User: The target is antibiotic biosynthesis monooxygenase: MIRRIWHGWTSPENADTYEALLKTEIFPAILAKRVRGFRRIELLRRPLGDEVEFVTIMWFDSIEAVKAFAGEDHETAYVPAKARAVLARFDVRSQHYELRETREGEDGEVGEDEETSGSSAGDAAPS
The starting nanobody, numbered sequentially along its chain, is: QVQLVESGGGLVQAGGSLRLSCAASGSIFPIIEMGWYRQAPGKQRELVAAITSRGTTNYGDFVKGRFTISRGNAKNTVYLQMNSLSVEDTAVYYCAAITATWSGTFKVYWGQGTQVTVSS

A model of the two together, with the target as the first chain:
Amino acid sequence: MIRRIWHGWTSPENADTYEALLKTEIFPAILAKRVRGFRRIELLRRPLGDEVEFVTIMWFDSIEAVKAFAGEDHETAYVPAKARAVLARFDVRSQHYELRETREGEDGEVGEDEETSGSSAGDAAPS
Amino acid sequence: QVQLVESGGGLVQAGGSLRLSCAASGSIFPIIEMGWYRQAPGKQRELVAAITSRGTTNYGDFVKGRFTISRGNAKNTVYLQMNSLSVEDTAVYYCAAITATWSGTFKVYWGQGTQVTVSS
């Protein structure tokens, strides 16, 4: 299981435009590729005062699935022209991490069953 | 700090041509891409043309072969040759340059823009 992480930053004025571009155009285009072994994309956002930081986290079964998505030069991020029109700066390379362990937290809630510790509820199913 | 200076905009009749130029200065790191974007009132900024340091070009769909981006012999200079202009090409044209930073990111720098107005 691989996590592909990428960072981009906008001005505060461009942040909503960039988020909408991701949600309405970029993510749908990624999903439409139907890459075998691609599982999920998540978008994270936080303000930094004079910039807004965005993180994309893509979930892949393997590095081979990443290469099927991104090609032979899989660490180099390609950023579409529409995104470059609103980004102030962005990662040269996406970072790839091997998932080593997942643990479920249980904090203050009471369920019918005890906690689901040791469960990979985050979709860590082997193929 | 990268600074971009555009020139060559102005008023032109439909069917006419203009040549825009842009020079970048002050970059500590090599510029990996330069290009032109445009913005008409009430519209989003959109790609016109870009050229990488290796000479690879990319054009907006609306260009349809009418415009050509090229690098000049002068360091960090690009030109946009605009032919067969129409009223729909009326916009502010911005030069952009992309360079690396100390933190392993790319940063985009923008010029102040030059107005292109196409009269019917």
């Amino acid at each position: 299981m691989i996590r592909r992480i990428w960072h981009g930053w906008t001005s505060p004025e461009n942040a909503d435009t960039y988020e909408a571009l991701l949600k309405t155009e970029i993510f749908p285009a990624i999903l439409a590729k139907r890459v075998r072994g691609f599982r999920r994309i998540e978008l994270l956002r936080r303000p930094l005062g004079d910039e807004v930081e965005f993180v994309t986290i893509m979930w892949f079964d393997s590095i081979e699935a990443v290469k099927a998505f991104a090609g032979e030069d899989h660490e180099t991020a390609y950023v579409p022209a529409k995104a470059r029109a609103v980004l102030a700066r962005f990662d040269v390379r996406s970072q790839h991490y091997e998932l080593r362990e997942t643990r479920e937290g249980e904090d203050g809630e009471v369920g019918e069953d005890e906690e689901t510790s040791g469960s990979s509820a985050g979709d860590a199913a082997p193929s | 700090q990268v600074q971009l200076v555009e020139s060559g905009g102005g008023l032109v009749q439909a069917g006419g041509s203009l040549r825009l130029s842009c020079a970048a200065s002050g970059s500590i790191f090599p510029i990996i891409e330069m290009g032109w974007y445009r913005q008409a009132p009430g519209k989003q900024r959109e790609l016109v043309a870009a050229i990488t340091s290796r000479g690879t070009t990319n054009y907006g769909d609306f260009v349809k072969g009418r415009f050509t981006i090229s690098r000049g012999n002068a360091k960090n200079t690009v030109y946009l040759q605009m032919n067969s202009l129409s009223v729909e090409d009326t916009a502010v044209y911005y030069c952009a340059a992309i360079t690396a930073t100390w933190s392993g990111t790319f940063k985009v720098y923008w010029g102040q823009g030059t107005q292109v107005t196409v009269s019917s």

All structures and outcomes here are computed, not measured in experiments.

Describe how predicted affinity responds to F106A in the binder.

Advisor: Predicted affinity rises, and the change is carried forward. In CDR3, F106 lies against target F90 and V92 and forms a backbone hydrogen bond with F90. Alanine gives up only V92, while binder I98 and V108 gain contact with F90, and V108 with target A88. Removing the ring probably lets these neighbours settle closer.

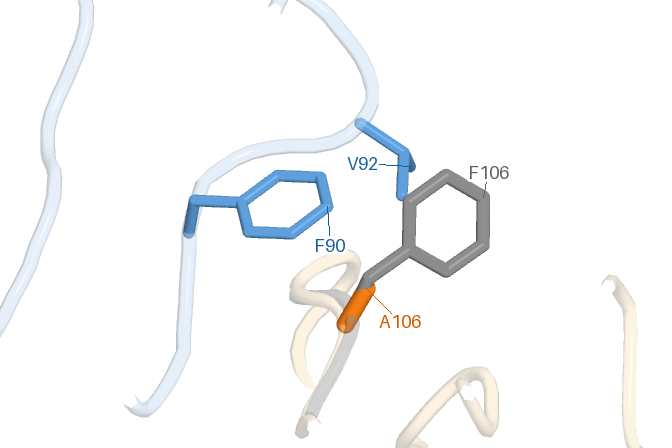
F106A beside target F90 and V92, with the old side chain gray, the new one orange and target residues blue. Throughout, dashed lines are the polar contacts of just the one model drawn; some don't hold up in repeat predictions, and the text doesn't count them.

User: Determine whether predicted binding rises after V108Y.

Advisor: No, it is predicted to fall sharply, so valine stays. This CDR3 residue pairs its backbone with target A88 and nestles against A88 and F90. With tyrosine, the binder cannot be placed reliably on the target, perhaps because the ring is too bulky.

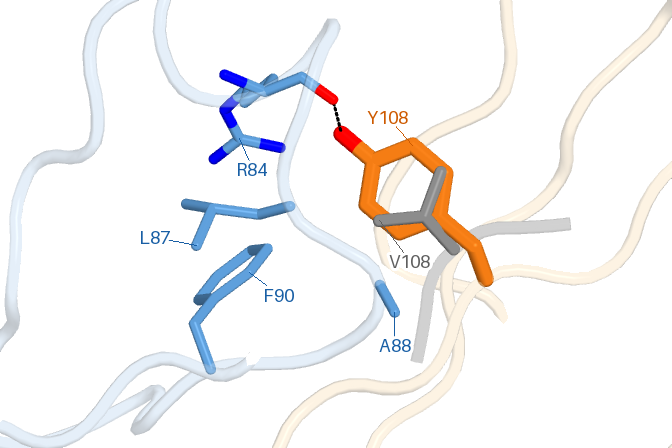
V108Y with target R84, L87, A88 and F90.

User: Tell me if A106V compromises binding.

Advisor: Yes, predicted binding is badly compromised. Valine keeps the backbone bond and packing with target F90 and reaches V92, but binder I98 loses its contact with F90. Branching so near the backbone may disturb the close fit that alanine allows.

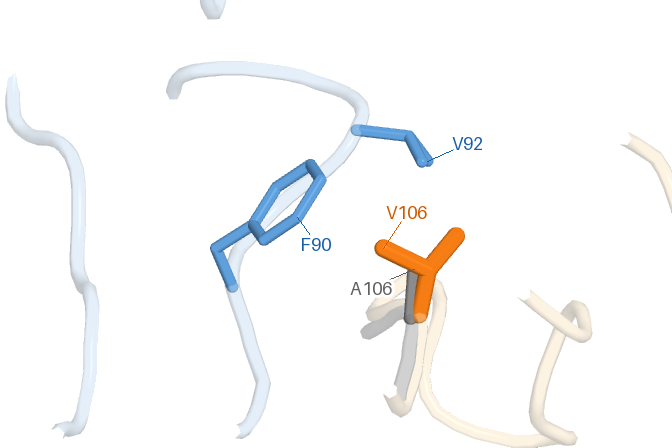
A106V with target F90 and V92.

User: Is the A106Q variant a poorer binder than the best design so far?

Advisor: Yes, it is predicted to be far poorer. Where alanine sits against target F90, glutamine yields no dependable model of the complex. A long polar side chain plausibly suits this hydrophobic spot badly.

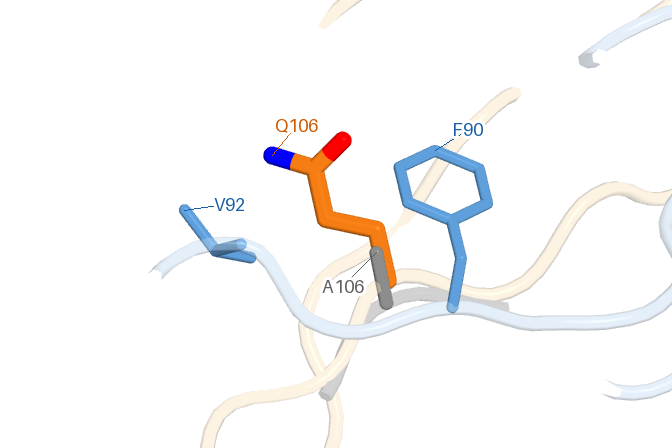
A106Q with target F90 and V92.

User: Describe what T105W does to predicted affinity.

Advisor: Predicted affinity falls. Binder T105, in CDR3, touches target W9 and F90. Tryptophan retains W9 but exchanges F90 for D91, and an acidic neighbour may be a poor partner for a large, mostly nonpolar ring.

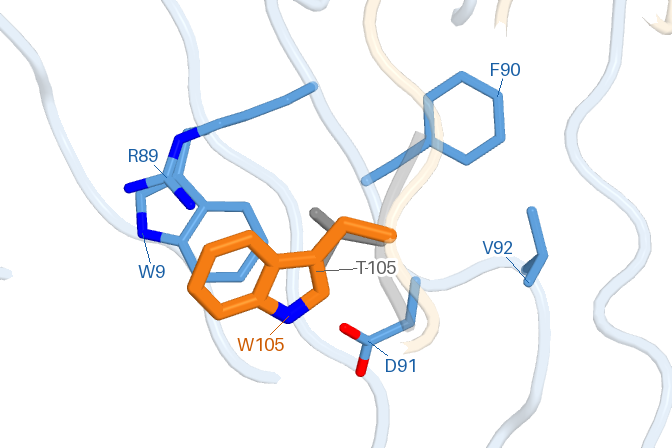
T105W with target W9, R89, F90, D91 and V92.

User: Determine whether I32T raises predicted binding.

Advisor: No, predicted binding stays about flat, and I32 is retained. This CDR1 residue only grazes target V92, and threonine makes no lasting contact, so there seems to be little to lose.

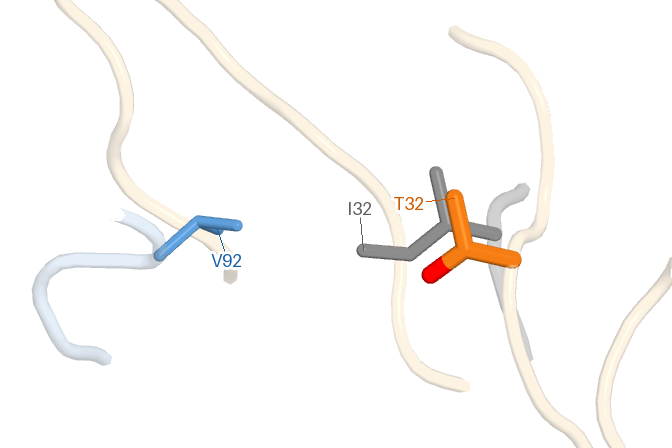
I32T with target V92.

User: Tell me if V108E compromises binding.

Advisor: Yes, predicted binding suffers severely. Valine rests on target A88 and F90, whereas the glutamate variant has no trustworthy bound arrangement. Burying a charge against these nonpolar residues is probably costly.

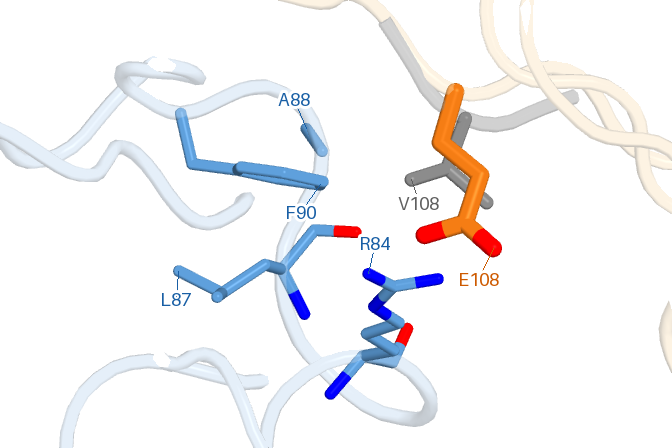
V108E with target R84, L87, A88 and F90.

User: Is A106G a poorer binder than the best design so far?

Advisor: Yes, it is modelled as poorer. Glycine preserves the backbone bond to target F90 but has no side chain to rest on it. Binder K107 also loses its packing with target R89, and V108 with target A88, although binder I32 gains target V92. Alanine's methyl group may both fill space and steady the loop.

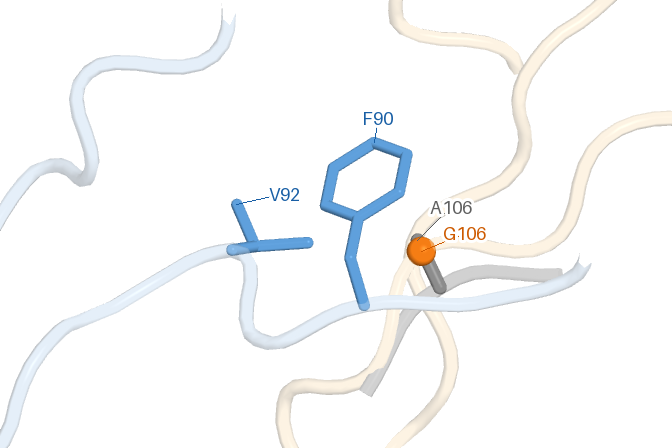
A106G with target F90 and V92.

User: Describe the effect of I98L on predicted affinity.

Advisor: Predicted affinity holds steady, so I98 stays. This CDR3 isoleucine contacts target R84 and F90. Leucine keeps only F90, and binder V108 loses touch with that ring. The similar hydrophobic side chain appears adequate, though the contacts do not show why the losses cost so little.

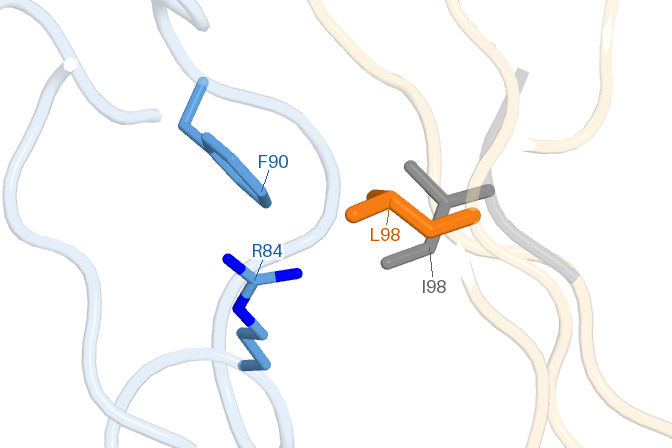
I98L with target R84 and F90.

User: Determine whether predicted binding rises after A106Y.

Advisor: No, it is predicted to fall. Tyrosine keeps the backbone bond and touches target F90 and V92, as the original phenylalanine does, while binder V108 loses F90. A ring here seems to hinder its neighbour's packing. Size cannot be the whole explanation, since the smaller valine and glutamine fare worse.

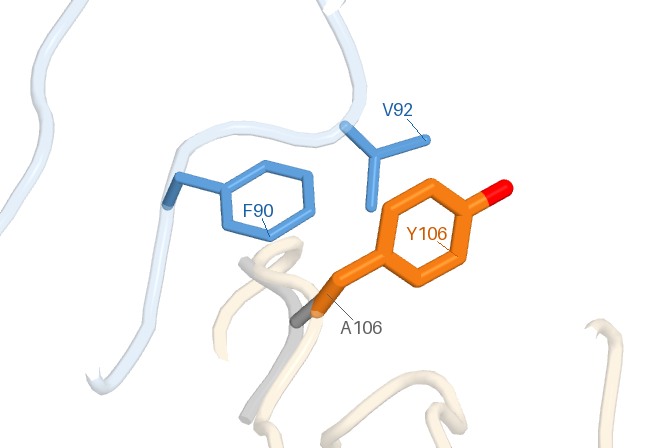
A106Y with target F90 and V92.

User: Tell me if K107Y compromises binding.

Advisor: It doesn't; it strengthens predicted binding and joins F106A in the best design so far. Both side chains at this CDR3 position lie along target R89, but tyrosine removes a like charge and offers an aromatic face, which probably suits arginine better. Binder T105 also shifts from target W9 and F90 to R89, and binder I98 loses contact with F90.

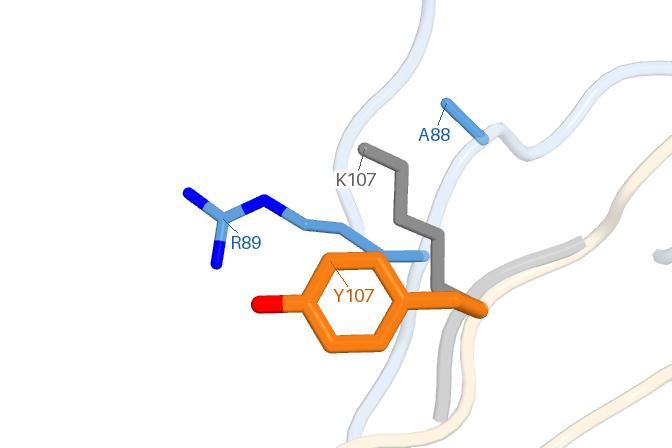
K107Y with target A88 and R89.

User: Is the E33D variant a poorer binder than the best design so far?

Advisor: Yes, it is expected to be poorer. Either acid at this CDR1 position forms a salt bridge with target R84, and with aspartate, binder Y37 even adds a hydrogen bond to the backbone of target A81. The contacts do not explain the drop, though the shorter side chain may make a less favorable bridge.

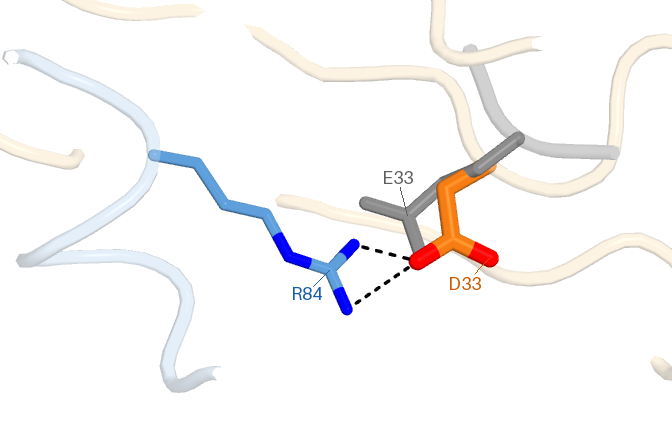
E33D with target R84.

User: Describe how predicted affinity responds to T105E.

Advisor: Predicted affinity falls. Threonine's packing against target R89 becomes a salt bridge, but the new carboxylate also sits close to target D91. Repulsion between the two acids may outweigh the attraction to arginine.

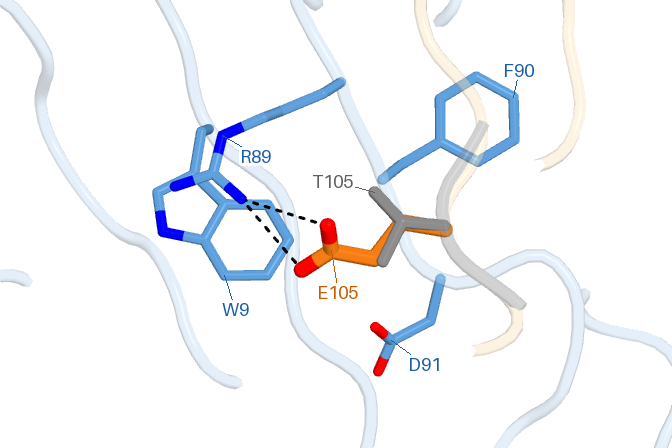
T105E with target W9, R89, F90 and D91.

User: Determine whether predicted binding rises after N58E.

Advisor: Yes, it is predicted to rise, and N58E is carried forward with F106A and K107Y. In CDR2, asparagine hardly reaches target R84, whereas glutamate forms a salt bridge with it. Arginine can engage several partners at once, so this likely reinforces the bridge from binder E33.

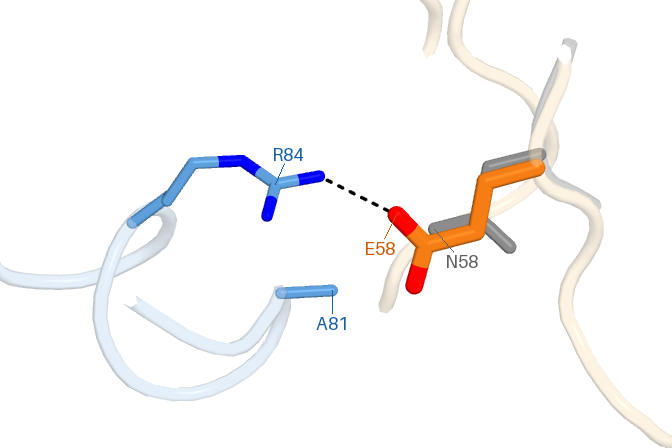
N58E with target A81 and R84.

User: Tell me if V108A compromises binding.

Advisor: Yes, modelled binding is compromised. Alanine maintains the backbone bond with target A88 but loses valine's packing against A88 and F90. The side chain apparently needs enough nonpolar bulk to reach them.

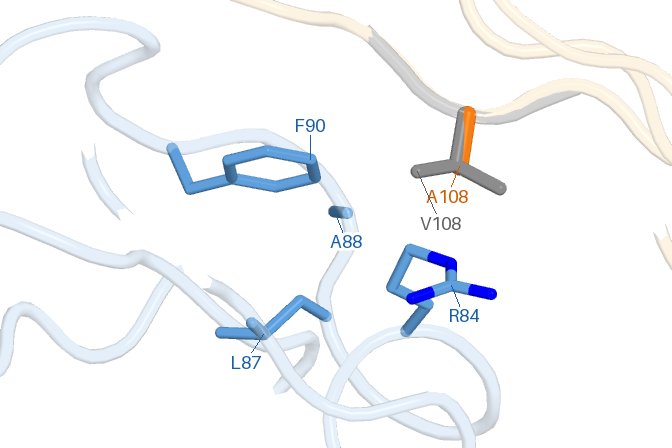
V108A with target R84, L87, A88 and F90.

User: Is V108Y, now alongside K107Y and N58E, a poorer binder than the best design so far?

Advisor: Yes, it is predicted to be far poorer, as in the earlier round. Valine's fit against target A88 and F90 again gives way to an uncertain placement of the binder, suggesting that the intervening changes make no room for a ring.

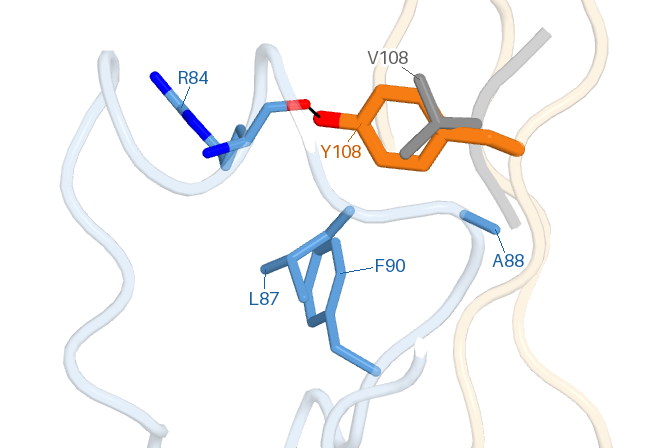
V108Y with target R84, L87, A88 and F90.

User: Describe what T105I does to predicted affinity.

Advisor: Predicted affinity is essentially level, and threonine remains. Isoleucine keeps the contact with target R89 and adds W9, with no clear benefit. Its branched shape resembles threonine's, which may be why it is tolerated better than tryptophan or glutamate.

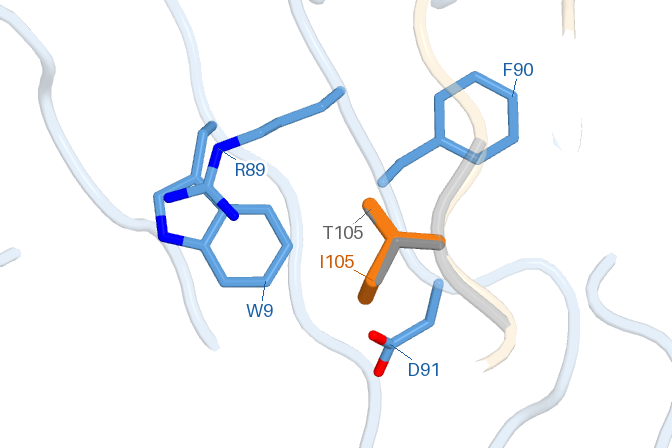
T105I with target W9, R89, F90 and D91.

User: Determine whether E58I raises predicted binding.

Advisor: No, predicted binding drops steeply, so glutamate stays. The salt bridge to target R84 disappears, and isoleucine finds no stable contact in its place. This supports the idea that negative charge is what makes the position useful.

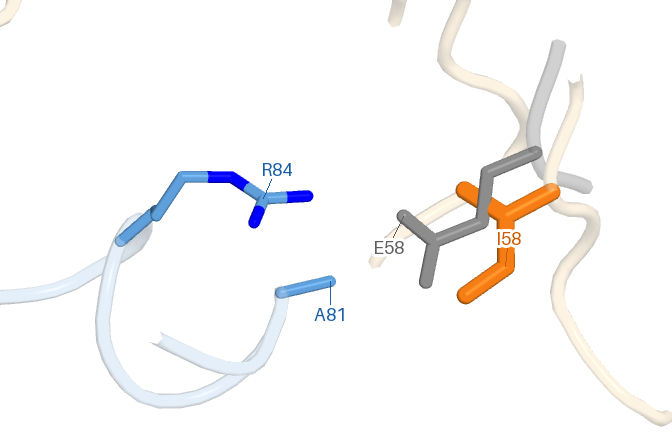
E58I with target A81 and R84.

User: Which design is best overall, and what does this target want from a binder?

Advisor: The best design combines N58E, F106A and K107Y. Its interface is modelled with confidence, and it is predicted to bind far better than the start.

Its sequence is: QVQLVESGGGLVQAGGSLRLSCAASGSIFPIIEMGWYRQAPGKQRELVAAITSRGTTEYGDFVKGRFTISRGNAKNTVYLQMNSLSVEDTAVYYCAAITATWSGTAYVYWGQGTQVTVSS

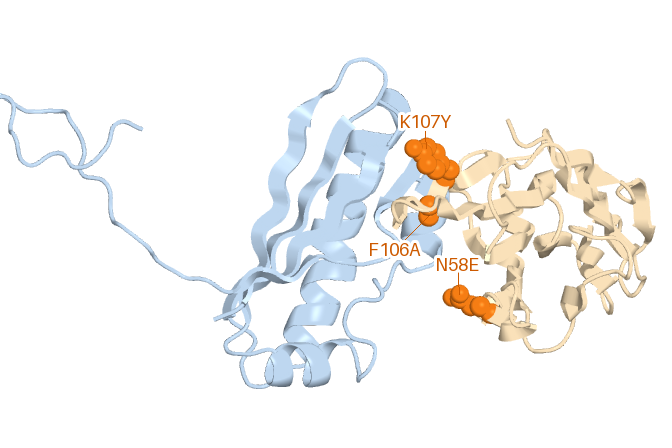
The whole final complex, with the target pale blue, the binder pale orange and side chains that differ from the start as orange spheres.

The predictions favor a CDR3 that runs along the target's strand and adjoining loop, with backbone hydrogen bonds from binder G104, A106 and V108 to target V92, F90 and A88, respectively. Around target F90 they favor compact nonpolar side chains. Alanine does best at binder position 106, where glycine and aromatic rings do worse, and valine and glutamine much worse. Valine does best at 108, where alanine seems too small and tyrosine and glutamate are especially damaging. Position 98 accepts isoleucine or leucine.

The target's arginines are predicted to suit different partners. R84 favors glutamates at binder positions 33 and 58, over aspartate at 33 or asparagine or isoleucine at 58. R89 favors tyrosine over lysine at binder 107. Next door, 105 takes threonine or isoleucine, while tryptophan and glutamate, which both approach target D91, are best avoided.

Binder framework residues Y37 and W110 against target A85, and L47 against target A81, complete the modelled interface on the helix, though no round tests alternatives to them.